# Antibody Fv against a Hyphomicrobiales pentapeptide repeat protein: substitution log

The target was a pentapeptide repeat-containing protein from Hyphomicrobiales.

Target sequence, its residues written below without a prefix: MNHRIQSRTHPTVNLRGAFIRHTDLSNADLRQADLSRVDASGAAFRNSDFQDALLSGTILRGADLTGARNLTAAQLAAAIIDEHTRLPNYIDRQTLTGKTGDTVGAGA

Starting Fv, its residues prefixed H: or L: and numbered sequentially along each chain: VH: QVQLVQSGAEVKKPGSSVKVSCKASGYTFSFYLINWVRQAPGQGLEWMGRILLINLNTDYNGKFKGRVTITADKSTSTAYMELSSLRSEDTAVYYCARLEFRYGKMEYWGQGTLVTVSS VL: DIVMTQTPLSLPVTPGEPASISCRSSKSLLSDIGVNLLYWYLQKPGQSPQLLIYQASNRASGVPDRFSGSGSGTDFTLKISRVEAEDVGVYYCAQGLELPYTFGGGTKVEIK

This is the structural model for those sequences.
Amino acid sequence: MNHRIQSRTHPTVNLRGAFIRHTDLSNADLRQADLSRVDASGAAFRNSDFQDALLSGTILRGADLTGARNLTAAQLAAAIIDEHTRLPNYIDRQTLTGKTGDTVGAGA
Amino acid sequence: QVQLVQSGAEVKKPGSSVKVSCKASGYTFSFYLINWVRQAPGQGLEWMGRILLINLNTDYNGKFKGRVTITADKSTSTAYMELSSLRSEDTAVYYCARLEFRYGKMEYWGQGTLVTVSS
Amino acid sequence: DIVMTQTPLSLPVTPGEPASISCRSSKSLLSDIGVNLLYWYLQKPGQSPQLLIYQASNRASGVPDRFSGSGSGTDFTLKISRVEAEDVGVYYCAQGLELPYTFGGGTKVEIK
Repeated sequence: MNHRIQSRTHPTVNLRGAFIRHTDLSNADLRQADLSRVDASGAAFRNSDFQDALLSGTILRGADLTGARNLTAAQLAAAIIDEHTRLPNYIDRQTLTGKTGDTVGAGA
Repeated sequence: QVQLVQSGAEVKKPGSSVKVSCKASGYTFSFYLINWVRQAPGQGLEWMGRILLINLNTDYNGKFKGRVTITADKSTSTAYMELSSLRSEDTAVYYCARLEFRYGKMEYWGQGTLVTVSS
Repeated sequence: DIVMTQTPLSLPVTPGEPASISCRSSKSLLSDIGVNLLYWYLQKPGQSPQLLIYQASNRASGVPDRFSGSGSGTDFTLKISRVEAEDVGVYYCAQGLELPYTFGGGTKVEIK
């Protein structure tokens, strides 16, 4: 796994500020990806690898993170989630200090 | 530089299937979606579905009730759209278009493939 | 599904004159990060659609500056400041907020 962590199927992903709403990115290699300020509302990331990914301001309302790998509570605390965001089993929603629900100013 | 080239026109009988290809070229590997959009003669544009080429996951317009199957071959950078149980109202020009994630835009379109369904 | 309604359906124009096309959506297209996910396409006779405007107001690469987009939420406008003969075709608005993606019914621009 360790030397395979440095091996990629594609270039490092930079999606800063992108719109990946409702996109199924399950099983994706997102190691070191810049997902800062991405609108990922309703997107699926099932079993995707988030090692060292940047999630500052990433909108994950309704997103499916079931089985996401190497995702930390600190990364999620930087993101925006709601009660519909599905989390991997190893992250307890109650330990997150980040935003929950839809209170991030922009409410549509 | 980026180019989407589609397979040629087809004439089909009702009840049969058609498979249209869309070959992408002139671009390096990246995250993007290939969308399929159709246009009946004299009518507007209708989104049929899309495929994400990195993982081959698809989304479909439910209007087609499972008659559409979108696939891709990553080794040839070619996406395919198959429409089954053809009806006369499926006569249309079928387009592929690449959606760019950064801005959510469909900037590159194939030339279109006319599919005519007649008895 | 988000319904996109364009007006007018047909727009005869005199070259050199301005033109304006309206697009309304049944739901706000303003995303959570403050960007409207509204797109304008031109389909010239016999051609594939070409992107003119993305995210309501940004011109796509190679699109002349006589084309401008404006609006927010549910109401959007495409303006052509001085129509040229090559601008004839059918203009479509489209939304990128929710699946299925949907298009307006089109506005046919013709030289009178």

Nothing here was measured: the structures are modelled, and the binding outcomes are in silico predictions taken from a model's own scoring of the interface.

## 1. L:L37M

This substitution was in CDR-L1. Predicted affinity stayed level with the starting design, which remained the reference. L:L37 had packed against the target's F19, and L:M37 did the same. Around it, three other contacts with F19 disappeared (from H:F101, L:I33 and L:V35), while H:F31, H:I54 and H:R102 picked up L15, A28 and N14. Leucine and methionine are both nonpolar and similar in size, which probably explains the even result.

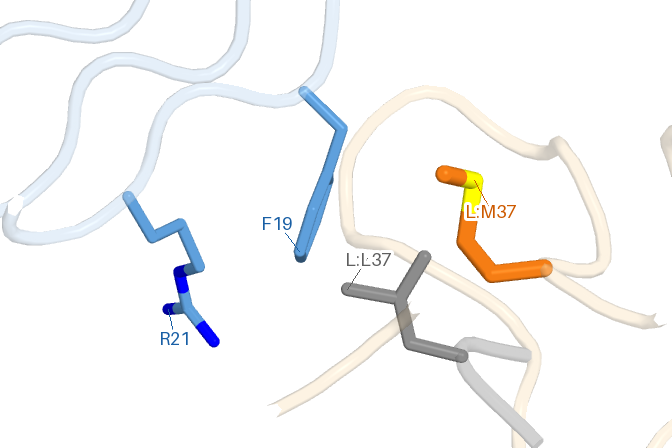
Close-up of L:L37M near the target's F19 and R21, with the old side chain gray, the new one orange and the target's residues blue. Each close-up shows one of several predicted models, with close polar atoms joined by dashes; some don't hold up in repeat predictions, and the text doesn't count them.

## 2. L:L97P

This substitution was in CDR-L3. It was favored by the calculation, scored above the starting design and became the reference. L:L97 had made a backbone H-bond to the target's R21 and packed on it. L:P97 held no steady contact, as expected at least for the H-bond, since proline has no backbone N–H to give. The local change therefore does not explain the gain. Elsewhere, L:D32 formed a salt bridge with R21, which may have contributed, though H:F101 lost its backbone H-bond with F19 and L:L99 left H22.

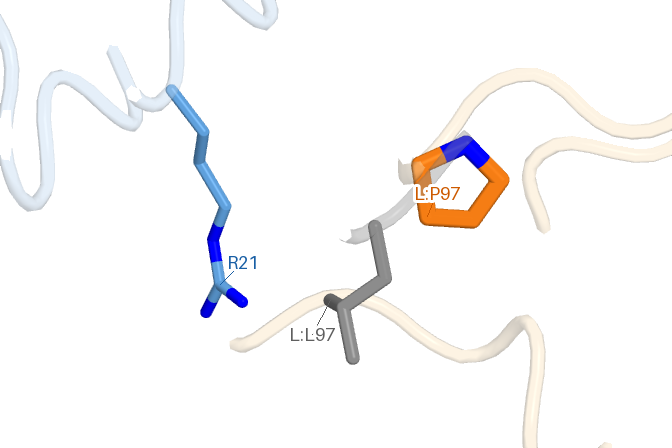
Close-up of L:L97P beside the target's R21.

## 3. H:R102Y with L:D32E

One substitution fell in CDR-H3 and the other in CDR-L1. Predicted affinity fell far below the reference, which was kept. H:R102 had packed on the target's N14 and R16 and H-bonded to the backbone of R16, despite the like charge there. H:Y102 turned to N14 and L15, with an H-bond to the N14 backbone. L:D32 had bridged to R21 and sat close to the like-charged D39, whereas L:E32 bridged to R61 and packed on I59. Both new residues were well engaged, so the contacts do not explain the large drop, and the pair cannot be separated here.

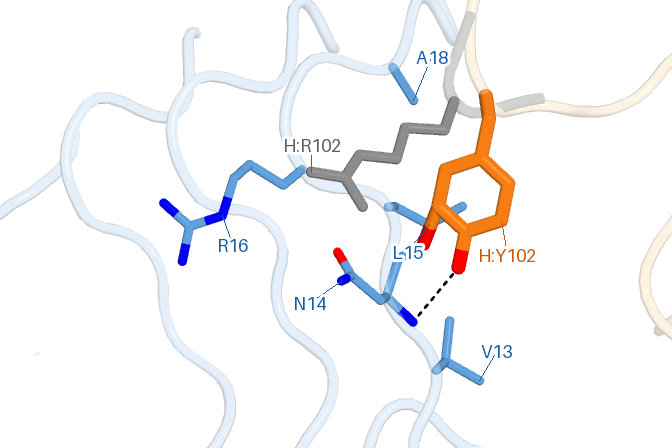
Close-up of H:R102Y with the target's V13, N14, L15, R16 and A18.

## 4. L:I33K with L:P97Y

These substitutions were in CDR-L1 and CDR-L3. Together they scored above the reference, and both were carried forward. L:I33 had packed only on the target's G17. The side chain of L:K33 H-bonded to the backbones of G17 and R37 and packed on F19 and I59. L:P97 had no steady contact, while L:Y97 restored the backbone H-bond to R21, added a side-chain H-bond and packed on the same residue. L:D32 lost its bridge to R21, but H:F101 regained its backbone H-bond with F19. The added polar and packing contacts plausibly helped, without showing which substitution mattered more.

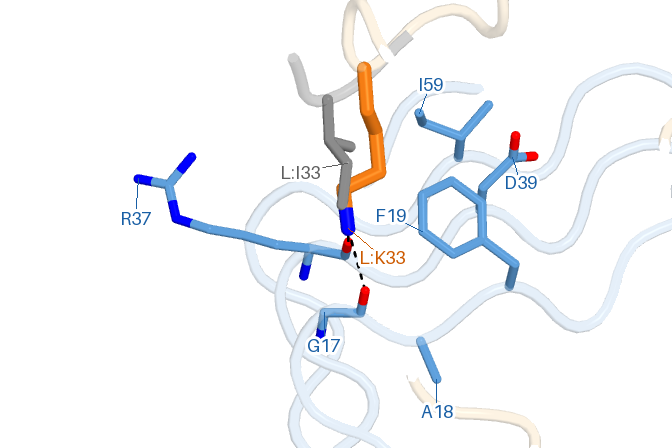
Close-up of L:I33K with the target's G17, A18, F19, R37, D39 and I59.

## 5. H:F29L

This substitution was in CDR-H1. The calculation put it about even with the reference, which did not change. H:F29 had packed on the target's P11, and the smaller, non-aromatic H:L29 found no steady contact. Losing that contact at no predicted cost suggests that little depended on it.

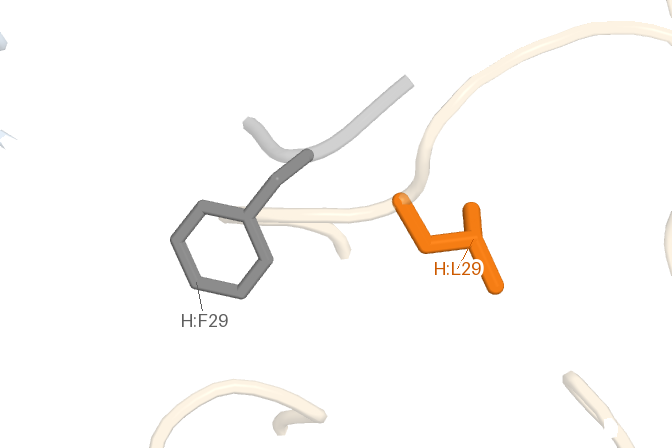
Close-up of H:F29L, with the old binder laid onto the new pose and no target residue close enough to be drawn.

## 6. L:E98W

This substitution was in CDR-L3. It was strongly disfavored by the calculation, and the reference stood. L:E98 had only grazed the target's H22, and L:W98 made similarly slight contact with R21 and H22. Next door, L:Y97 lost its side-chain H-bond to R21. Tryptophan is bulky and uncharged, so one likely factor is the loss of a negative charge near the positive R21.

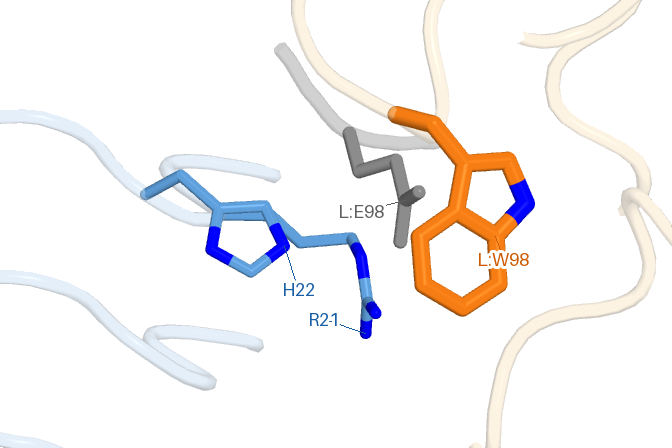
Close-up of L:E98W beside the target's R21 and H22.

## 7. H:R50K with L:Y97K

The first substitution was in CDR-H2, the second in CDR-L3. The pair ranked level with the reference, which was retained. H:R50 had H-bonded to the backbone of the target's H22 and to T23, and H:K50 kept only the T23 bond. L:K97 kept the backbone H-bond to R21 and the packing, but lost the side-chain H-bond and brought a like charge close. The surviving contacts may have offset the losses.

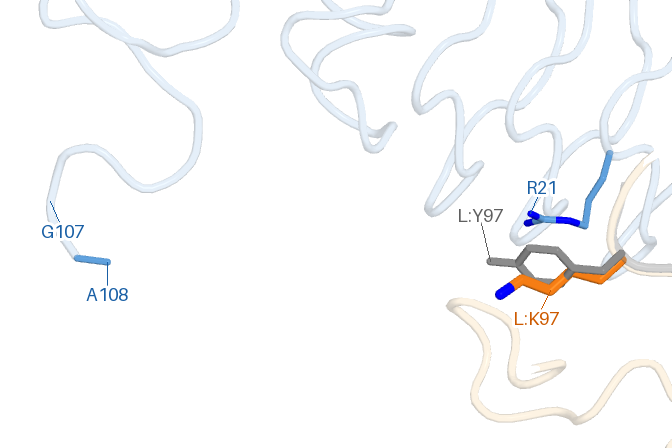
Close-up of L:Y97K with the target's R21, G107 and A108.

## 8. H:R102T with L:D32S

These substitutions were in CDR-H3 and CDR-L1. The combination scored far below the reference, so neither was adopted. H:R102 had H-bonded to the backbone of the target's R16, while the shorter H:T102 only skimmed the stretch from R16 to F19. L:D32 had packed on I59 and formed a salt bridge with R61. L:S32 is uncharged and made only fleeting contact with D39, I59 and R61. The missing salt bridge is a reasonable suspect, but the pair leaves that open.

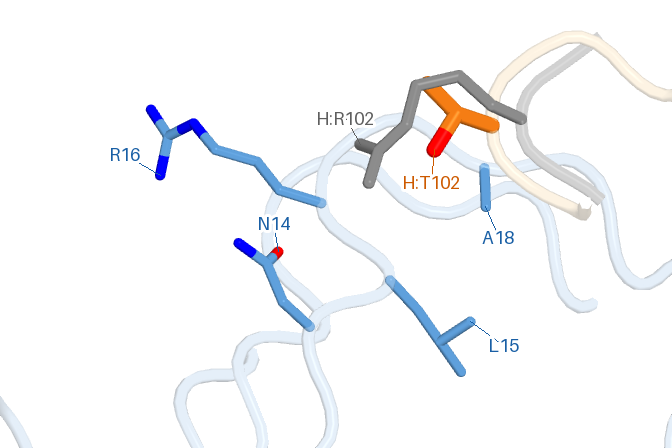
Close-up of H:R102T with the target's N14, L15, R16 and A18.

## 9. H:F29E with L:L30E

These substitutions were in CDR-H1 and CDR-L1. Predicted affinity was essentially unchanged, and the reference carried on. H:F29 had packed on the target's P11, a contact that H:E29 gave up. Residue L:30 had no steady contact as leucine and none as glutamate. With so little contact at either site, a flat result is unsurprising.

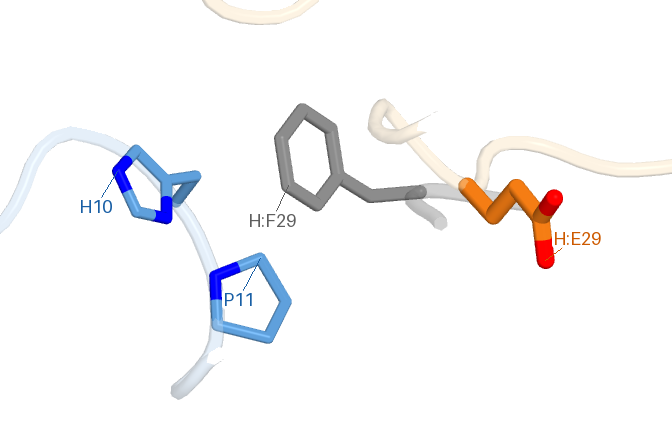
Close-up of H:F29E with the target's H10 and P11.

## 10. H:R102Y

This CDR-H3 substitution was now made alone. It came out about equal to the reference, which was left as it was. H:R102 had H-bonded to the backbone of the target's R16. H:Y102 H-bonded to the backbone of N14 instead and packed on L15. The site appears able to accept a different partner, so tyrosine here is a less likely cause of the drop in step 3, although that test used an earlier reference.

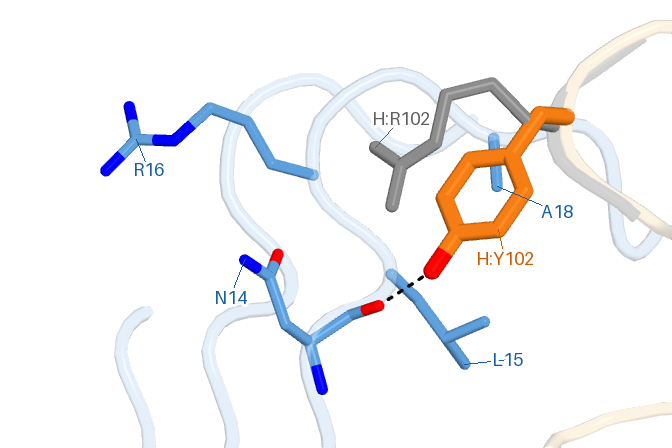
Close-up of H:R102Y with the target's N14, L15, R16 and A18.

## 11. L:D32K

This was a single substitution in CDR-L1. Predicted affinity fell by a large margin, and the reference was kept. L:D32 had packed on the target's I59 and formed a salt bridge with R61. L:K32 lost both contacts and placed a positive charge near that arginine. L:Y97 also lost its backbone H-bond to R21, while small packing gains appeared at A28, R16 and F19. Replacing attraction with repulsion at R61 is the likely reason.

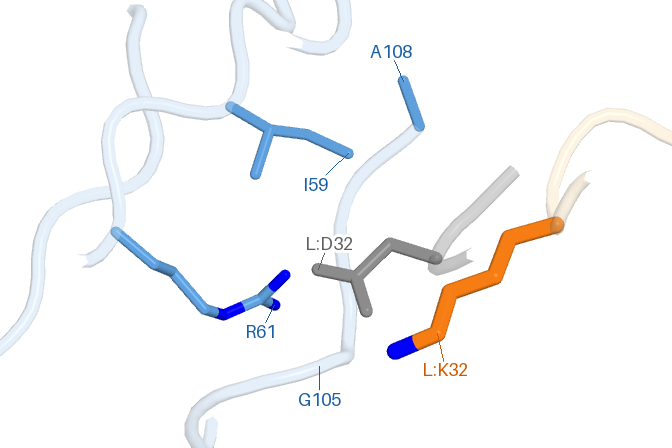
Close-up of L:D32K with the target's I59, R61, G105 and A108.

## 12. H:N55K with L:D32V

These substitutions were in CDR-H2 and CDR-L1. The calculation disfavored the pair heavily, and the reference did not move. H:N55 had H-bonded to the backbones of the target's D24 and S26. H:K55 bonded to those of S26 and N27 and packed on A28. L:V32 still packed on I59 but, being uncharged, could not bridge to R61. H:L52 also came off L25, and H:N57 lost its H-bond to the D24 side chain. Contacts were lost on both chains, so the damage cannot be assigned to either substitution.

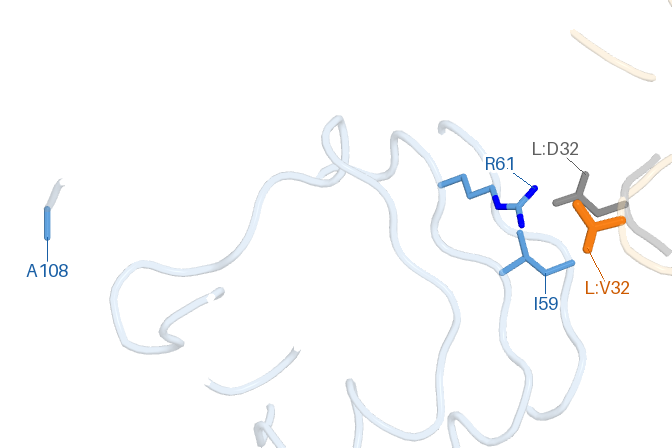
Close-up of L:D32V with the target's I59, R61 and A108.

## 13. H:F101K with L:D32G

These substitutions were in CDR-H3 and CDR-L1. Together they ranked far below the reference, which stayed in place. H:F101 had packed on the target's L15, I20 and T23 and shared a backbone H-bond with F19. H:K101 kept that bond, added a side-chain H-bond to the F19 backbone and still packed on L15 and I20, but it left T23. L:G32 has no side chain to bridge to R61 and barely met D39 and I59. Lost charge pairing and a poorer nonpolar fit may both have counted.

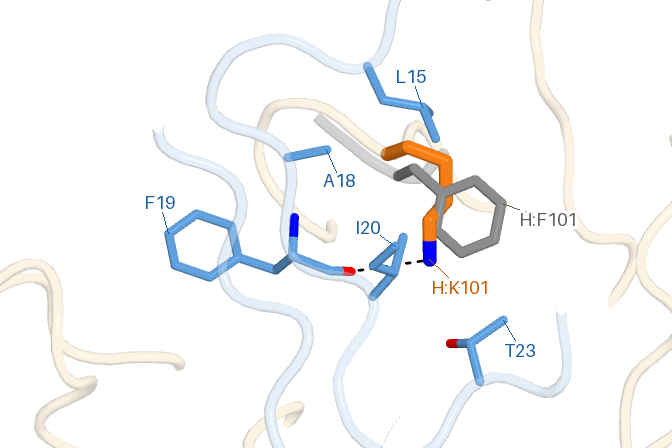
Close-up of H:F101K with the target's L15, A18, F19, I20 and T23.

## 14. L:L37V

This was a single substitution in CDR-L1. It scored far below the reference and was not adopted. L:L37 had packed on the target's F19, but the model could not place L:V37 with confidence, so its contacts cannot be read. Valine is shorter than leucine and probably covers F19 less well.

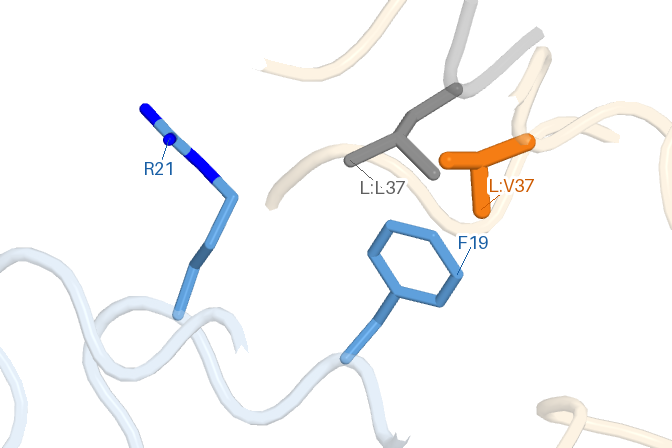
Close-up of L:L37V with the target's F19 and R21.

## 15. H:F29N, L:L37V and L:E98R

These three substitutions were in CDR-H1, CDR-L1 and CDR-L3. Predicted affinity dropped sharply, leaving the reference unchanged. The old residues had packed on the target's P11 (H:F29) and F19 (L:L37) and brushed H22 (L:E98). None of the three replacements settled into a reliable modelled position. L:L37V had already produced a large fall alone, so it may account for much of this one. The other two remain untested by this result.

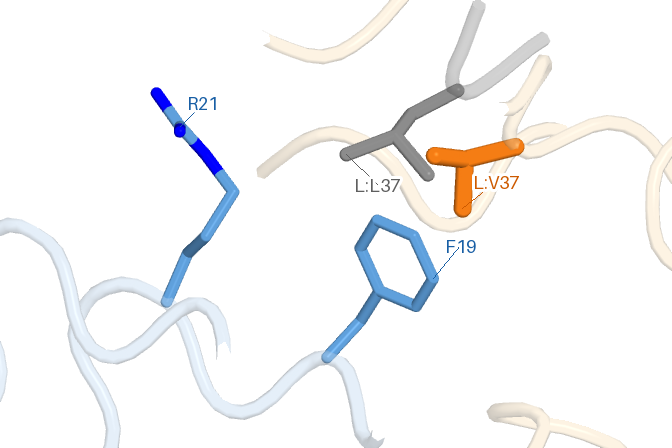
Close-up of L:L37V, from the triple substitution, with the target's F19 and R21.

## 16. H:F29Y, H:I54L and L:E98D

These substitutions were in CDR-H1, CDR-H2 and CDR-L3. The trio was favored over the reference, and all three were carried forward. H:Y29 packed on the target's H10 as well as P11, where H:F29 had reached only P11. H:L54 packed on H10 just as H:I54 had. L:E98 had merely brushed H22, whereas L:D98 formed a salt bridge with R21 and an H-bond to H22. L:Y97 lost its side-chain H-bond to R21. The new charge pairing plausibly helped, but the three effects were not separated.

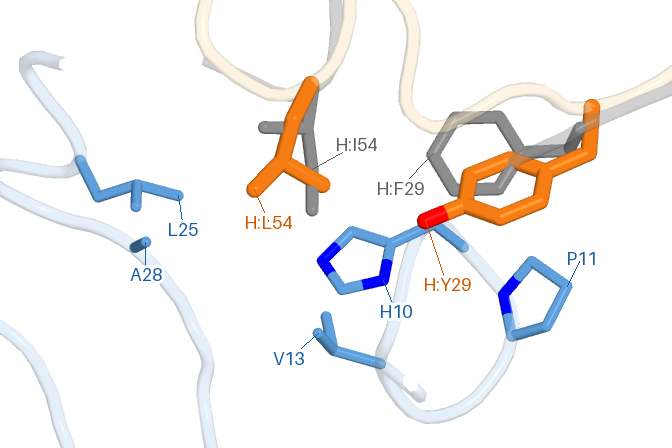
Close-up of H:F29Y and H:I54L with the target's H10, P11, V13, L25 and A28.

## 17. H:R102K

This substitution was in CDR-H3. It matched the reference closely and did not replace it. H:R102 had H-bonded to the backbone of the target's R16, while H:K102 made only glancing contact with G17, A18 and F19. H:Y29 also slipped off H10. The H-bond from H:R102 therefore seems to contribute little to predicted affinity.

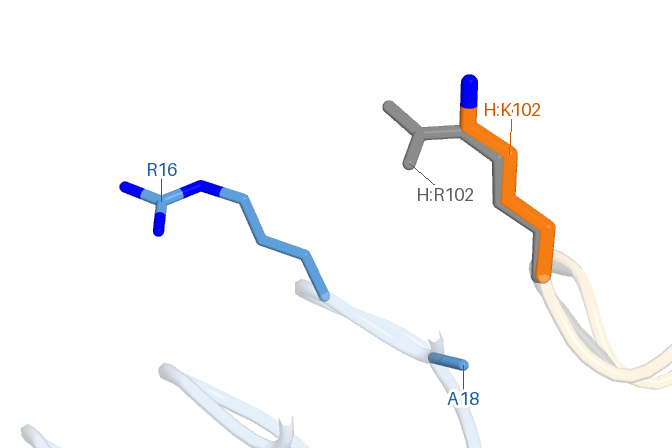
Close-up of H:R102K with the target's R16 and A18.

## 18. H:F101L, L:L37F and L:D98T

These substitutions were in CDR-H3, CDR-L1 and CDR-L3. The set fell far below the reference and was dropped. H:L101 kept the backbone H-bond with the target's F19 and the packing on I20, but lost L15 and T23. L:F37 packed on F19 and also on R21. L:T98 kept the H-bond to H22 but, without a charge, lost the salt bridge with R21. H:Y29 also left H10, and L:K33 left D39. Reduced packing and lost charge pairing are both plausible causes.

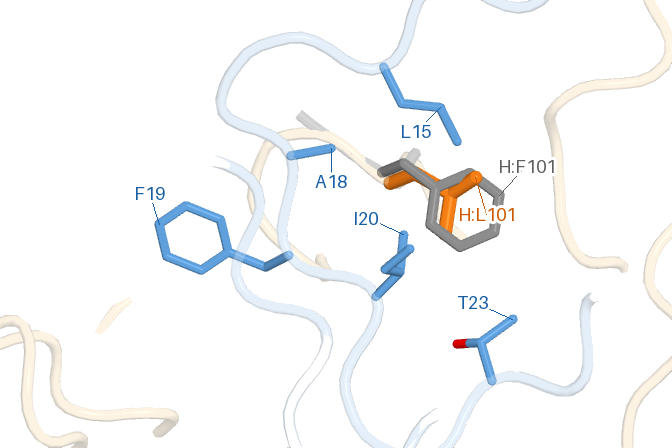
Close-up of H:F101L with the target's L15, A18, F19, I20 and T23.

## Best design

The best design overall was the one from step 16, which scored far above the start. It carried H:F29Y, H:I54L, L:I33K, L:L97Y and L:E98D.

Best Fv sequence: VH: QVQLVQSGAEVKKPGSSVKVSCKASGYTYSFYLINWVRQAPGQGLEWMGRILLLNLNTDYNGKFKGRVTITADKSTSTAYMELSSLRSEDTAVYYCARLEFRYGKMEYWGQGTLVTVSS VL: DIVMTQTPLSLPVTPGEPASISCRSSKSLLSDKGVNLLYWYLQKPGQSPQLLIYQASNRASGVPDRFSGSGSGTDFTLKISRVEAEDVGVYYCAQGYDLPYTFGGGTKVEIK

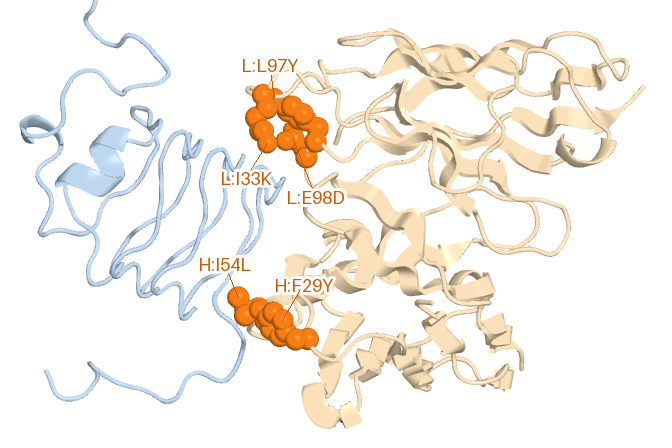
The whole final complex, with the target pale blue, the binder pale orange and the side chains that differ from the start shown as orange spheres.

## What this target wants from a binder

The predictions favor an acidic side chain at L:32, placed to pair with the target's R61 and pack on I59. Lysine there was heavily disfavored on its own. Serine, valine, glycine and even glutamate appeared only in pairs that fell far, so aspartate is the safest choice, though only the lysine result is clean.

At L:37, they favor a nonpolar side chain long enough to cover F19. Leucine and methionine were equivalent, valine was much worse, and phenylalanine was tested only in a failing set. At L:98, a short acid facing R21 and H22 looks best: aspartate came in with a winning set, while tryptophan alone was strongly disfavored.

L:K33 and L:Y97 arrived together, adding contacts with G17, R37 and R21, so their separate values are unknown. L:97 also tolerated lysine when paired with H:R50K. An aromatic residue at H:101, packed among L15, I20 and T23, is worth keeping. Its replacements failed only in combinations, so that advice is tentative, as is keeping H:N55 for the backbones of D24 and S26.

H:29 and H:102 offer more freedom. Leucine at H:29 and tyrosine or lysine at H:102 cost nothing noticeable alone, and tyrosine at H:29 belonged to a winning set. What the predictions most clearly advise against is positive charge near R61, a shortened side chain over F19 and a bulky, uncharged residue at L:98.